# Designing a minibinder against a Lachnospiraceae DUF1653 domain-containing protein

Target sequence: MHMEHHIPQKGECYRHFKGNRYQVLAVASHSETAQQLVVYEGLYGEHPVYARPLEQFMSRVDREKYPDTAQEFRFQLEGEDGDPIGEERSLIMEFLDLDTKEEKVEFLQRERMNMTEDFLSAAAMSLDYVENSEDLDLRYEGLMHYLKTLIRFENRRGR

Starting binder: SEEGKRALVEYALEMIPILSKRLKETDSIDEAMVIRAFLADLLIANLPNKSPPHVIKGVIKLILKVKEKLKQLRKEARAAGIPVGPFN

Co-folded model of the target and the binder:
């Protein structure tokens, strides 16, 4: 798999949802089954070493068994200062999930400070809008104008 | 690298028809959510890669189809009294 779907890598630190921290030592293939295994050590006590199937390592917390857990994944990737990594909002996925053009206008207004080149390109493509500027502010305003024009056109037709 | 950039494009092109077929055949909300997550990752990887527009549009259009499929599957689950939402 070539995409940026975060696979555990040697040296990364994770917090287990029960609180302990671990460091990834390797990702190995089971010699008989070819199953991918994450090999990791506890950053506590005598640094015990464990192995767990990749899919299980990357799995979510069972909310039926652990309803009070704030952490979504069983192992949460941490940065150098312990901050979560990989839980970032996907603005483009939120935009695509909106059902109406009015909701999309409101979204663009609310998220104006978070506009990026990649977001505006994808949003424009999703609406079959051809961009004609390189400036981010002009691209934002162009997309907004396009959406508002579509809304006015649709309202006239729907009378 | 250029090899990595080309590989991302080729992978997206390979996966689009495979995921489209699985989406059409599935009756599982969980599977549709997995397909959605996979497509989101493809989109997020291919945008900074500046992949050809037809690749990016192909991924986006399939994401929109997953959105409609999820609406249908959730509607059917509610009508049958089955819980909806992420399973775990």
């Amino acid at each position: 798999m070539h995409m940026e779907h975060h696979i555990p890598q040697k040296g990364e630190c994770y917090r287990h949802f029960k609180g302990n921290r671990y460091q990834v030592l390797a990702v190995a293939s089971h010699s008989e089954t070819a199953q991918q295994l994450v090999v990791y050590e506890g950053l506590y006590g005598e640094h015990p070493v464990y192995a767990r199937p990749l899919e299980q390592f990357m799995s979510r917390v069972d909310r039926e068994k652990y309803p009070d857990t704030a952490q979504e994944f069983r192992f949460q990737l941490e940065g150098e200062d312990g901050d979560p990594i990989g839980e970032e909002r996907s603005l483009i996925m939120e935009f695509l999930d909106l059902d109406t053009k009015e909701e999309k206008v409101e979204f663009l207004q609310r998220e104006r400070m978070n506009m990026t080149e990649d977001f505006l390109s994808a949003a424009a493509m999703s609406l079959d809008y051809v961009e004609n500027s390189e400036d981010l502010d002009l691209r934002y305003e162009g997309l907004m104008h396009y959406l508002k024009t579509l809304i006015r056109f649709e309202n006239r037709r729907g009378r | 690298s250029e090899e990595g950039k080309r590989a991302l494009v080729e992978y997206a092109l390979e996966m689009i028809p495979i995921l489209s077929k699985r989406l059409k055949e599935t009756d599982s909300i969980d599977e549709a959510m997995v397909i959605r997550a996979f497509l989101a990752d493809l989109l997020i990887a291919n945008l900074p890669n500046k992949s050809p527009p037809h690749v990016i549009k192909g991924v986006i259009k399939l994401i929109l189809k997953v959105k409609e499929k999820l609406k249908q599957l959730r509607k059917e689950a509610r009508a049958a009294g089955i819980p909806v939402g992420p399973f775990n």

No binder here has been made or tested; all structures and binding effects are computed predictions.

## Arg36Gln/Asn88Ile

Is Arg36Gln/Asn88Ile predicted to at least match the starting binder?

Prediction: No, it falls short. In binder helix 2, Gln36 loses arginine's packing against target Met93 and salt bridge to Asp97. Ile88, at the binder's tail, only grazes target Arg52 and Arg74. The pose shifts, and neither mutation can be blamed alone.

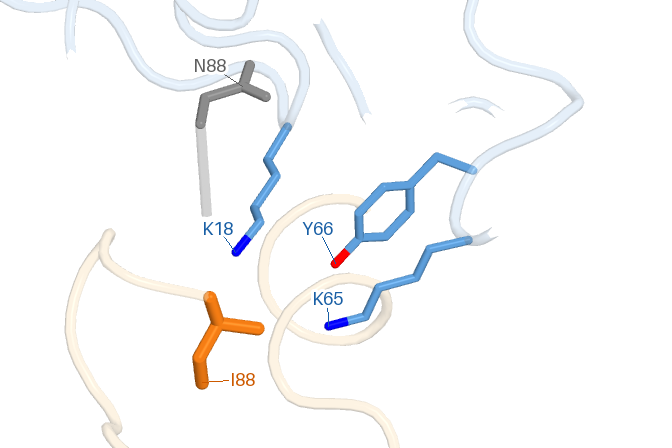
Asn88Ile near target Lys18, Lys65 and Tyr66, with the old side chain gray, the new orange and target residues blue. The close-ups each come from a single predicted structure, whose polar contacts are dashed; the text counts only contacts that most of the models share.

## Leu8Tyr/Lys71Pro

Is Leu8Tyr/Lys71Pro a predicted improvement or regression?

Prediction: Neither; it is on par, and the starting binder stays. Binder position 8, in helix 1, makes no lasting contact either way. The pose moves, and Pro71 in helix 3 gives up lysine's salt bridge to target Asp99, which seems dispensable here.

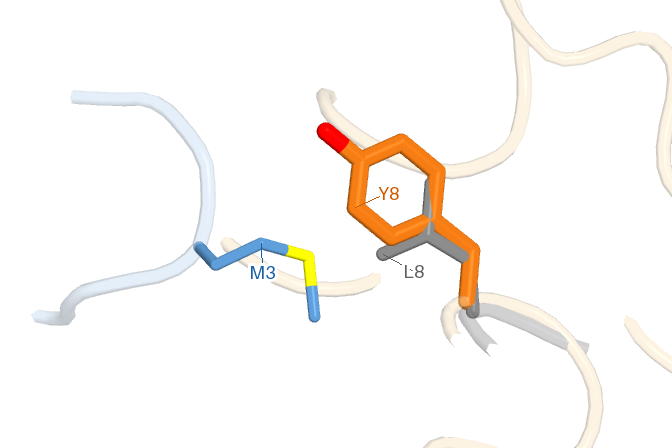
Leu8Tyr near target Met3.

## Tyr11Phe

Should we expect Tyr11Phe to improve binding?

Prediction: No, expect no meaningful change, so it is not kept. The pose shifts, but neither ring at this helix 1 position engages the target steadily.

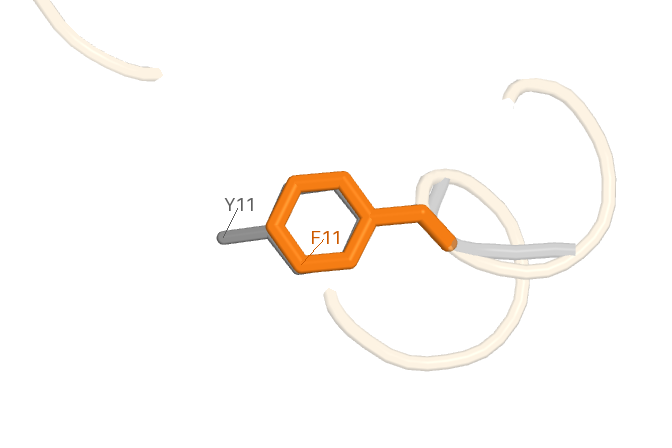
Tyr11Phe, with no target residue close enough to draw.

## Tyr11Val/Leu43Phe

Does Tyr11Val/Leu43Phe clear the bar set by the starting binder?

Prediction: No, it does worse. Binder Val11 stays off the interface. In helix 2, Phe43 extends leucine's contact with target Ile92 to Met93 and Ala122, but the pose shifts and binder Ile63 leaves target Leu96. The ring may crowd this patch, or valine may weaken the binder's fold.

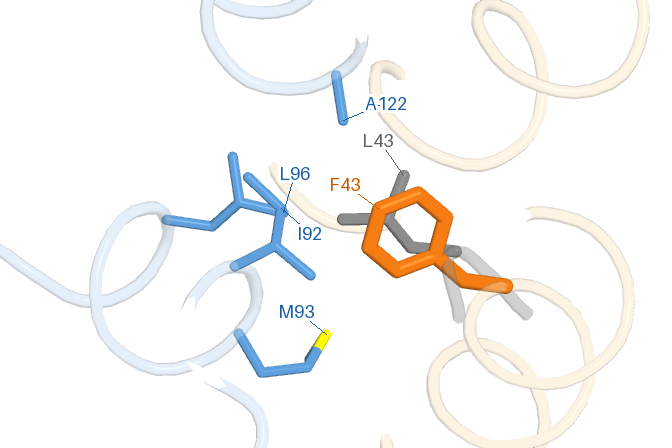
Leu43Phe with target Ile92, Met93, Leu96 and Ala122.

## Arg36Gln/Phe38Arg

In modelled binding, is Arg36Gln/Phe38Arg a step forward or back?

Prediction: A step forward, making it the best design so far. Gln36 again loses target Met93 and Asp97. Nearby in helix 2, Phe38 had no stable contact, whereas Arg38 hydrogen-bonds to the backbone of target Asp68 and rests against Asp68 and Ala70. In the shifted pose, binder Arg22 forms a salt bridge with Asp68 and binder Val34 meets target Phe17. Gripping this target loop plausibly explains the gain.

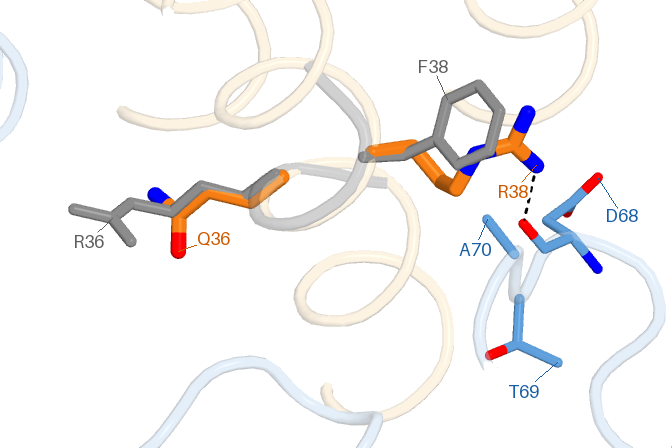
Phe38Arg and Arg36Gln, with target Asp68, Thr69 and Ala70.

## Ile60Phe/Phe87Gln

If we introduce Ile60Phe/Phe87Gln, should the binder improve?

Prediction: No, expect a steep decline. Binder Ile60, in helix 3, lay against target Ala122, Met125 and Ser126, while Phe87 in the tail brushed target His16 and Lys18. The mutant cannot be placed reliably on the target, so the cause is uncertain.

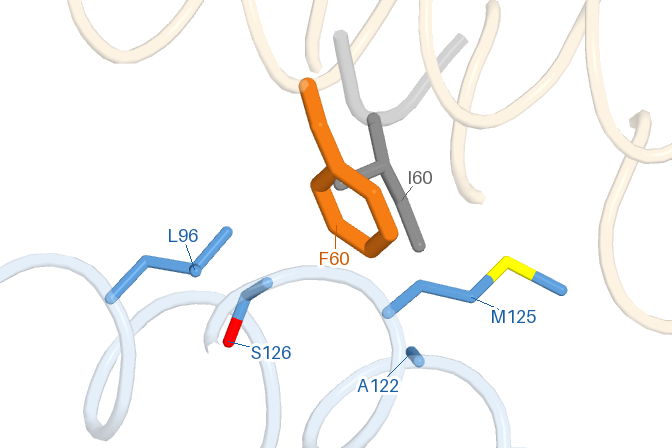
Ile60Phe with target Leu96, Ala122, Met125 and Ser126.

## Asn88Asp

Is Asn88Asp predicted to bind at least as well as the best design so far?

Prediction: Yes, it surpasses it by far and is carried forward. In the current pose, binder Asn88 already sits among target His16, Tyr22, Tyr40 and Arg52. Aspartate, similar in shape but negative, adds a salt bridge to target Lys18 and hydrogen-bonds to His16, Asn20 and Tyr22. Binder Pro86 and Phe87 gain backbone hydrogen bonds to target Lys18 and Arg52, suggesting that the charge anchors the tail.

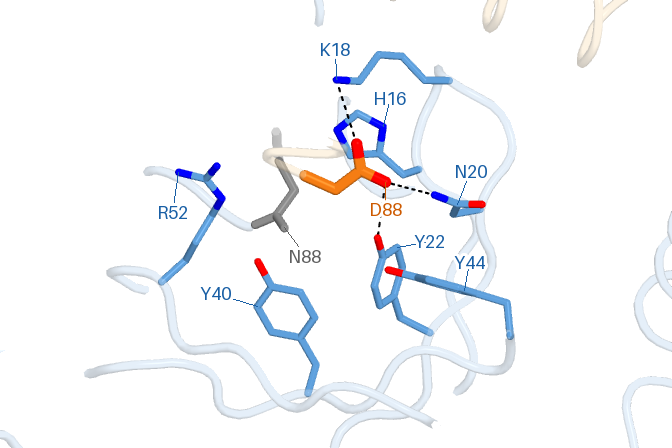
Asn88Asp with target His16, Lys18, Asn20, Tyr22, Tyr40 and Arg52.

## Asp30Ser/Arg38Lys

Is Asp30Ser/Arg38Lys a predicted gain or loss?

Prediction: A large loss. In binder helix 2, Asp30 had a salt bridge to target Lys18 and a hydrogen bond to Tyr66. The pose changes, leaving Ser30 against target Gln36 and Leu54 instead. Lys38, though still positive, loses arginine's hold on the target's Asp68 loop. Either mutation could be responsible.

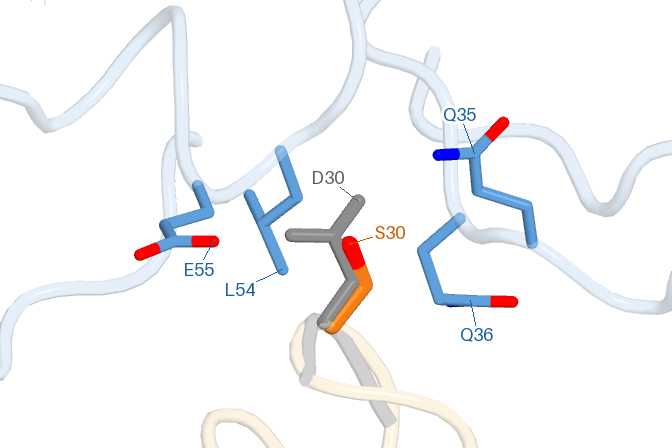
Asp30Ser with target Gln35, Gln36, Leu54 and Glu55.

## Asp88Ala

Would Asp88Ala be expected to strengthen binding?

Prediction: No, expect a sharp drop. Binder Ala88 keeps backbone hydrogen bonds to target Tyr40 and Arg52 and still touches Tyr22, but the side-chain hydrogen bonds and Lys18 salt bridge vanish. Binder Pro86 and Phe87 also lose their backbone bonds, consistent with the carboxylate securing the tail.

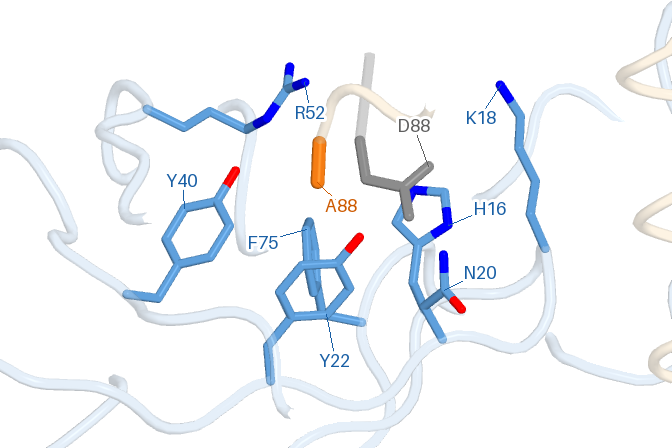
Asp88Ala with target His16, Lys18, Asn20, Tyr22, Tyr40 and Arg52.

## Arg38Leu

Does Arg38Leu measure up to the best design so far?

Prediction: No, it falls far short. Leucine's side chain cannot hydrogen-bond to the backbone of target Asp68, and it loses Thr69 and Ala70 too. As the pose shifts, binder Arg22 and Asp30 lose their salt bridges. This single mutation suggests that Arg38 steadies the surrounding interface.

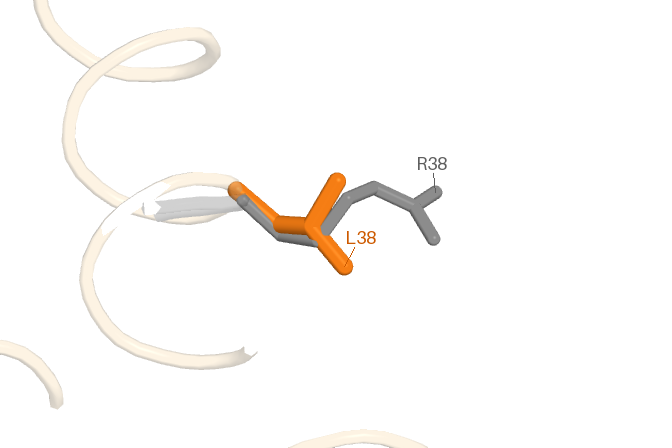
Arg38Leu, with no target residue within drawing range.

## Leu43Val/Lys50Tyr

For predicted binding, is Leu43Val/Lys50Tyr an improvement or a regression?

Prediction: A major regression. Binder Val43 touches target Met93, where leucine skimmed Ile92 and Leu96. In the loop after helix 2, Tyr50 forfeits lysine's salt bridge to target Glu117. Binder Ala40 and Asp41 also leave target Arg89. Lost charge pairing may matter, but the mutations' effects cannot be separated.

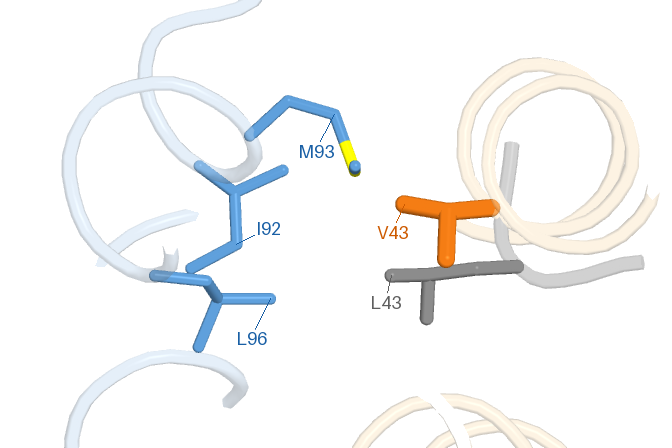
Leu43Val with target Ile92, Met93 and Leu96.

## Ala37Tyr/Leu64Met

Should we expect better binding from Ala37Tyr/Leu64Met?

Prediction: No, expect a large decline. In binder helix 2, Tyr37 presses against target Arg15, Phe17, Lys18 and Gly19, which alanine only brushed, and hydrogen-bonds to Gln71. In helix 3, Met64 trades a faint contact with target Leu96 for Ser126. Binder Gln36, Ala40 and Asp41 lose their respective contacts with target Met93, Arg89 and Arg15, so the ring may wedge helix 2 away.

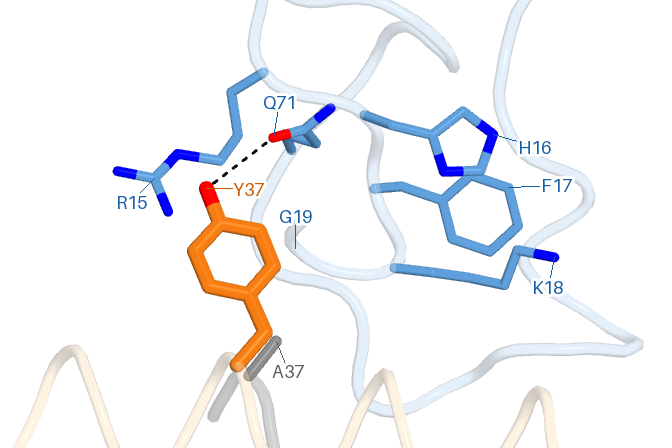
Ala37Tyr with target Arg15, Phe17, Lys18, Gly19 and Gln71.

## Ile44Val

Is Ile44Val expected to hold its own against the best design so far?

Prediction: Yes, it matches it, but is not adopted. The shorter side chain in binder helix 2 keeps target Arg89 and lets go of Glu88, a contact that seems to contribute little.

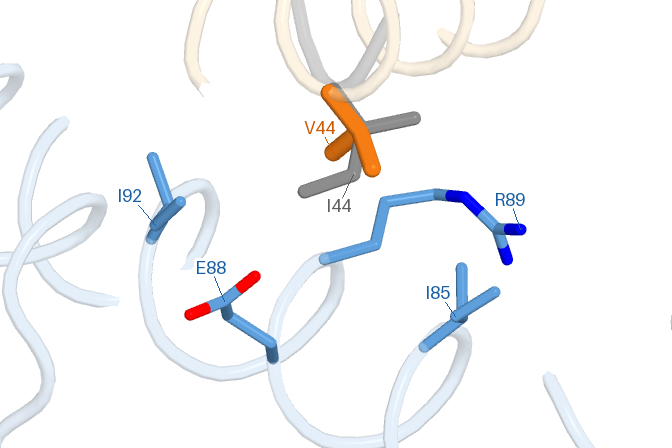
Ile44Val with target Ile85, Glu88, Arg89 and Ile92.

## Glu31Arg/Pro48Lys

Does Glu31Arg/Pro48Lys raise or lower predicted binding?

Prediction: It raises it, and becomes the best design so far. Both mutations lie in binder helix 2. Glu31 hardly reached target Lys65 and Tyr66; Arg31 hydrogen-bonds to the former's backbone and leans on the latter. Lys48 keeps proline's contact with target Asp118 and adds salt bridges to Glu88 and Asp118, so its charge suits this acidic patch. Either mutation may supply the gain.

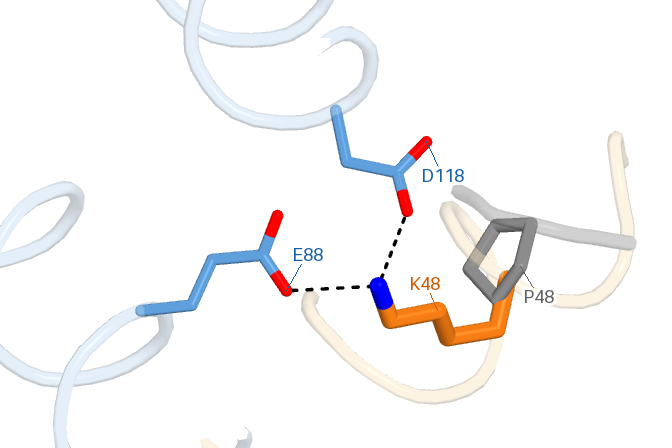
Pro48Lys with target Glu88 and Asp118.

## Leu47Trp

If we introduce Leu47Trp, should binding improve?

Prediction: No, expect a heavy loss. In binder helix 2, Leu47 fits against target Asp118 and Ala122. Tryptophan reaches Ser121, Ala122 and Met125, but binder Ile44 and Lys48 both lose target Glu88. Its bulk probably displaces these neighbors.

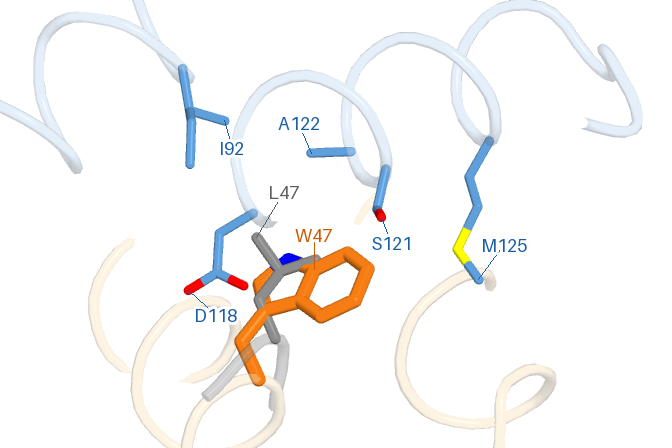
Leu47Trp with target Ile92, Asp118, Ser121, Ala122 and Met125.

## Asp41Tyr/Pro86Tyr

Does Asp41Tyr/Pro86Tyr reach the level of the best design so far?

Prediction: No, it falls below it. In binder helix 2, Tyr41 exchanges aspartate's salt bridges to target Arg15 and Arg89 for contact with Ala70. In the tail, Tyr86 loses proline's backbone hydrogen bond to target Lys18, and binder Asp88 loses its salt bridge there. The rings apparently cannot repay these polar losses.

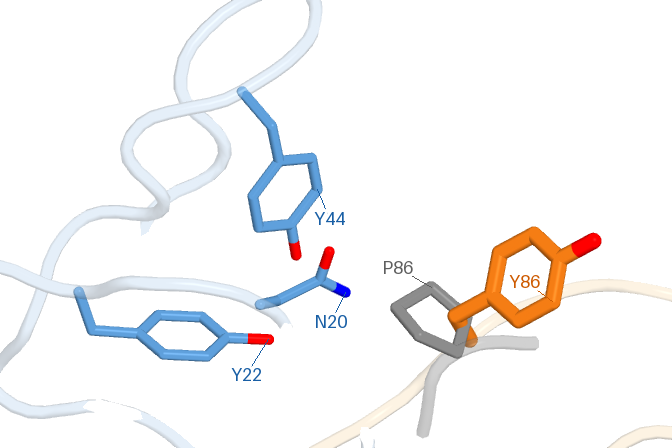
Pro86Tyr with target Asn20, Tyr22 and Tyr44.

## What this target wants

The best design overall carries Glu31Arg/Arg36Gln/Phe38Arg/Pro48Lys/Asn88Asp and is predicted to bind far better than the start.

Final binder: SEEGKRALVEYALEMIPILSKRLKETDSIDRAMVIQARLADLLIANLKNKSPPHVIKGVIKLILKVKEKLKQLRKEARAAGIPVGPFD

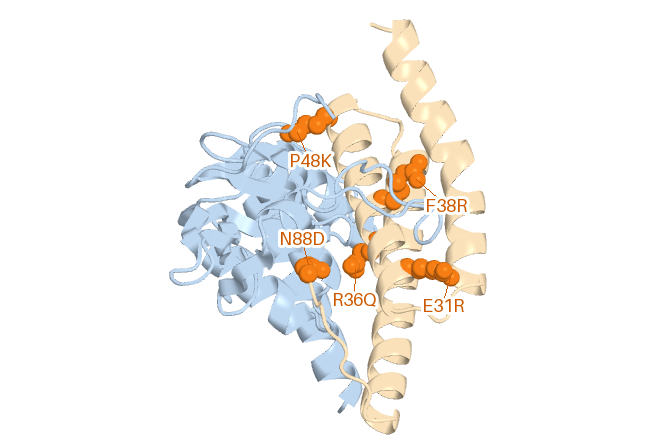
The final complex, target pale blue and binder pale orange, with mutated side chains as orange spheres.

The predictions most clearly favor aspartate at binder position 88, in the target's polar pocket by His16, Lys18 and Tyr22, and arginine at 38, bonded to the backbone of target Asp68. With less certainty, they favor complementary charges around these anchors: binder Asp30 and Asp41 facing target Lys18, Arg15 and Arg89, and binder Arg22, Lys48 and Lys50 facing target Asp68, Glu88, Asp118 and Glu117. Binder Arg31 adds a backbone bond to target Lys65.

Against the target's helices, the predictions favor medium aliphatic side chains: leucine at binder positions 43 and 47, isoleucine or valine at 44, and isoleucine at 60. They disfavor stripping the anchors' charges or adding aromatic bulk, clearly at 47 and possibly at 37, 41, 43, 60 and 86, where other mutations came along. Extra contacts appear to help only when the existing ones survive.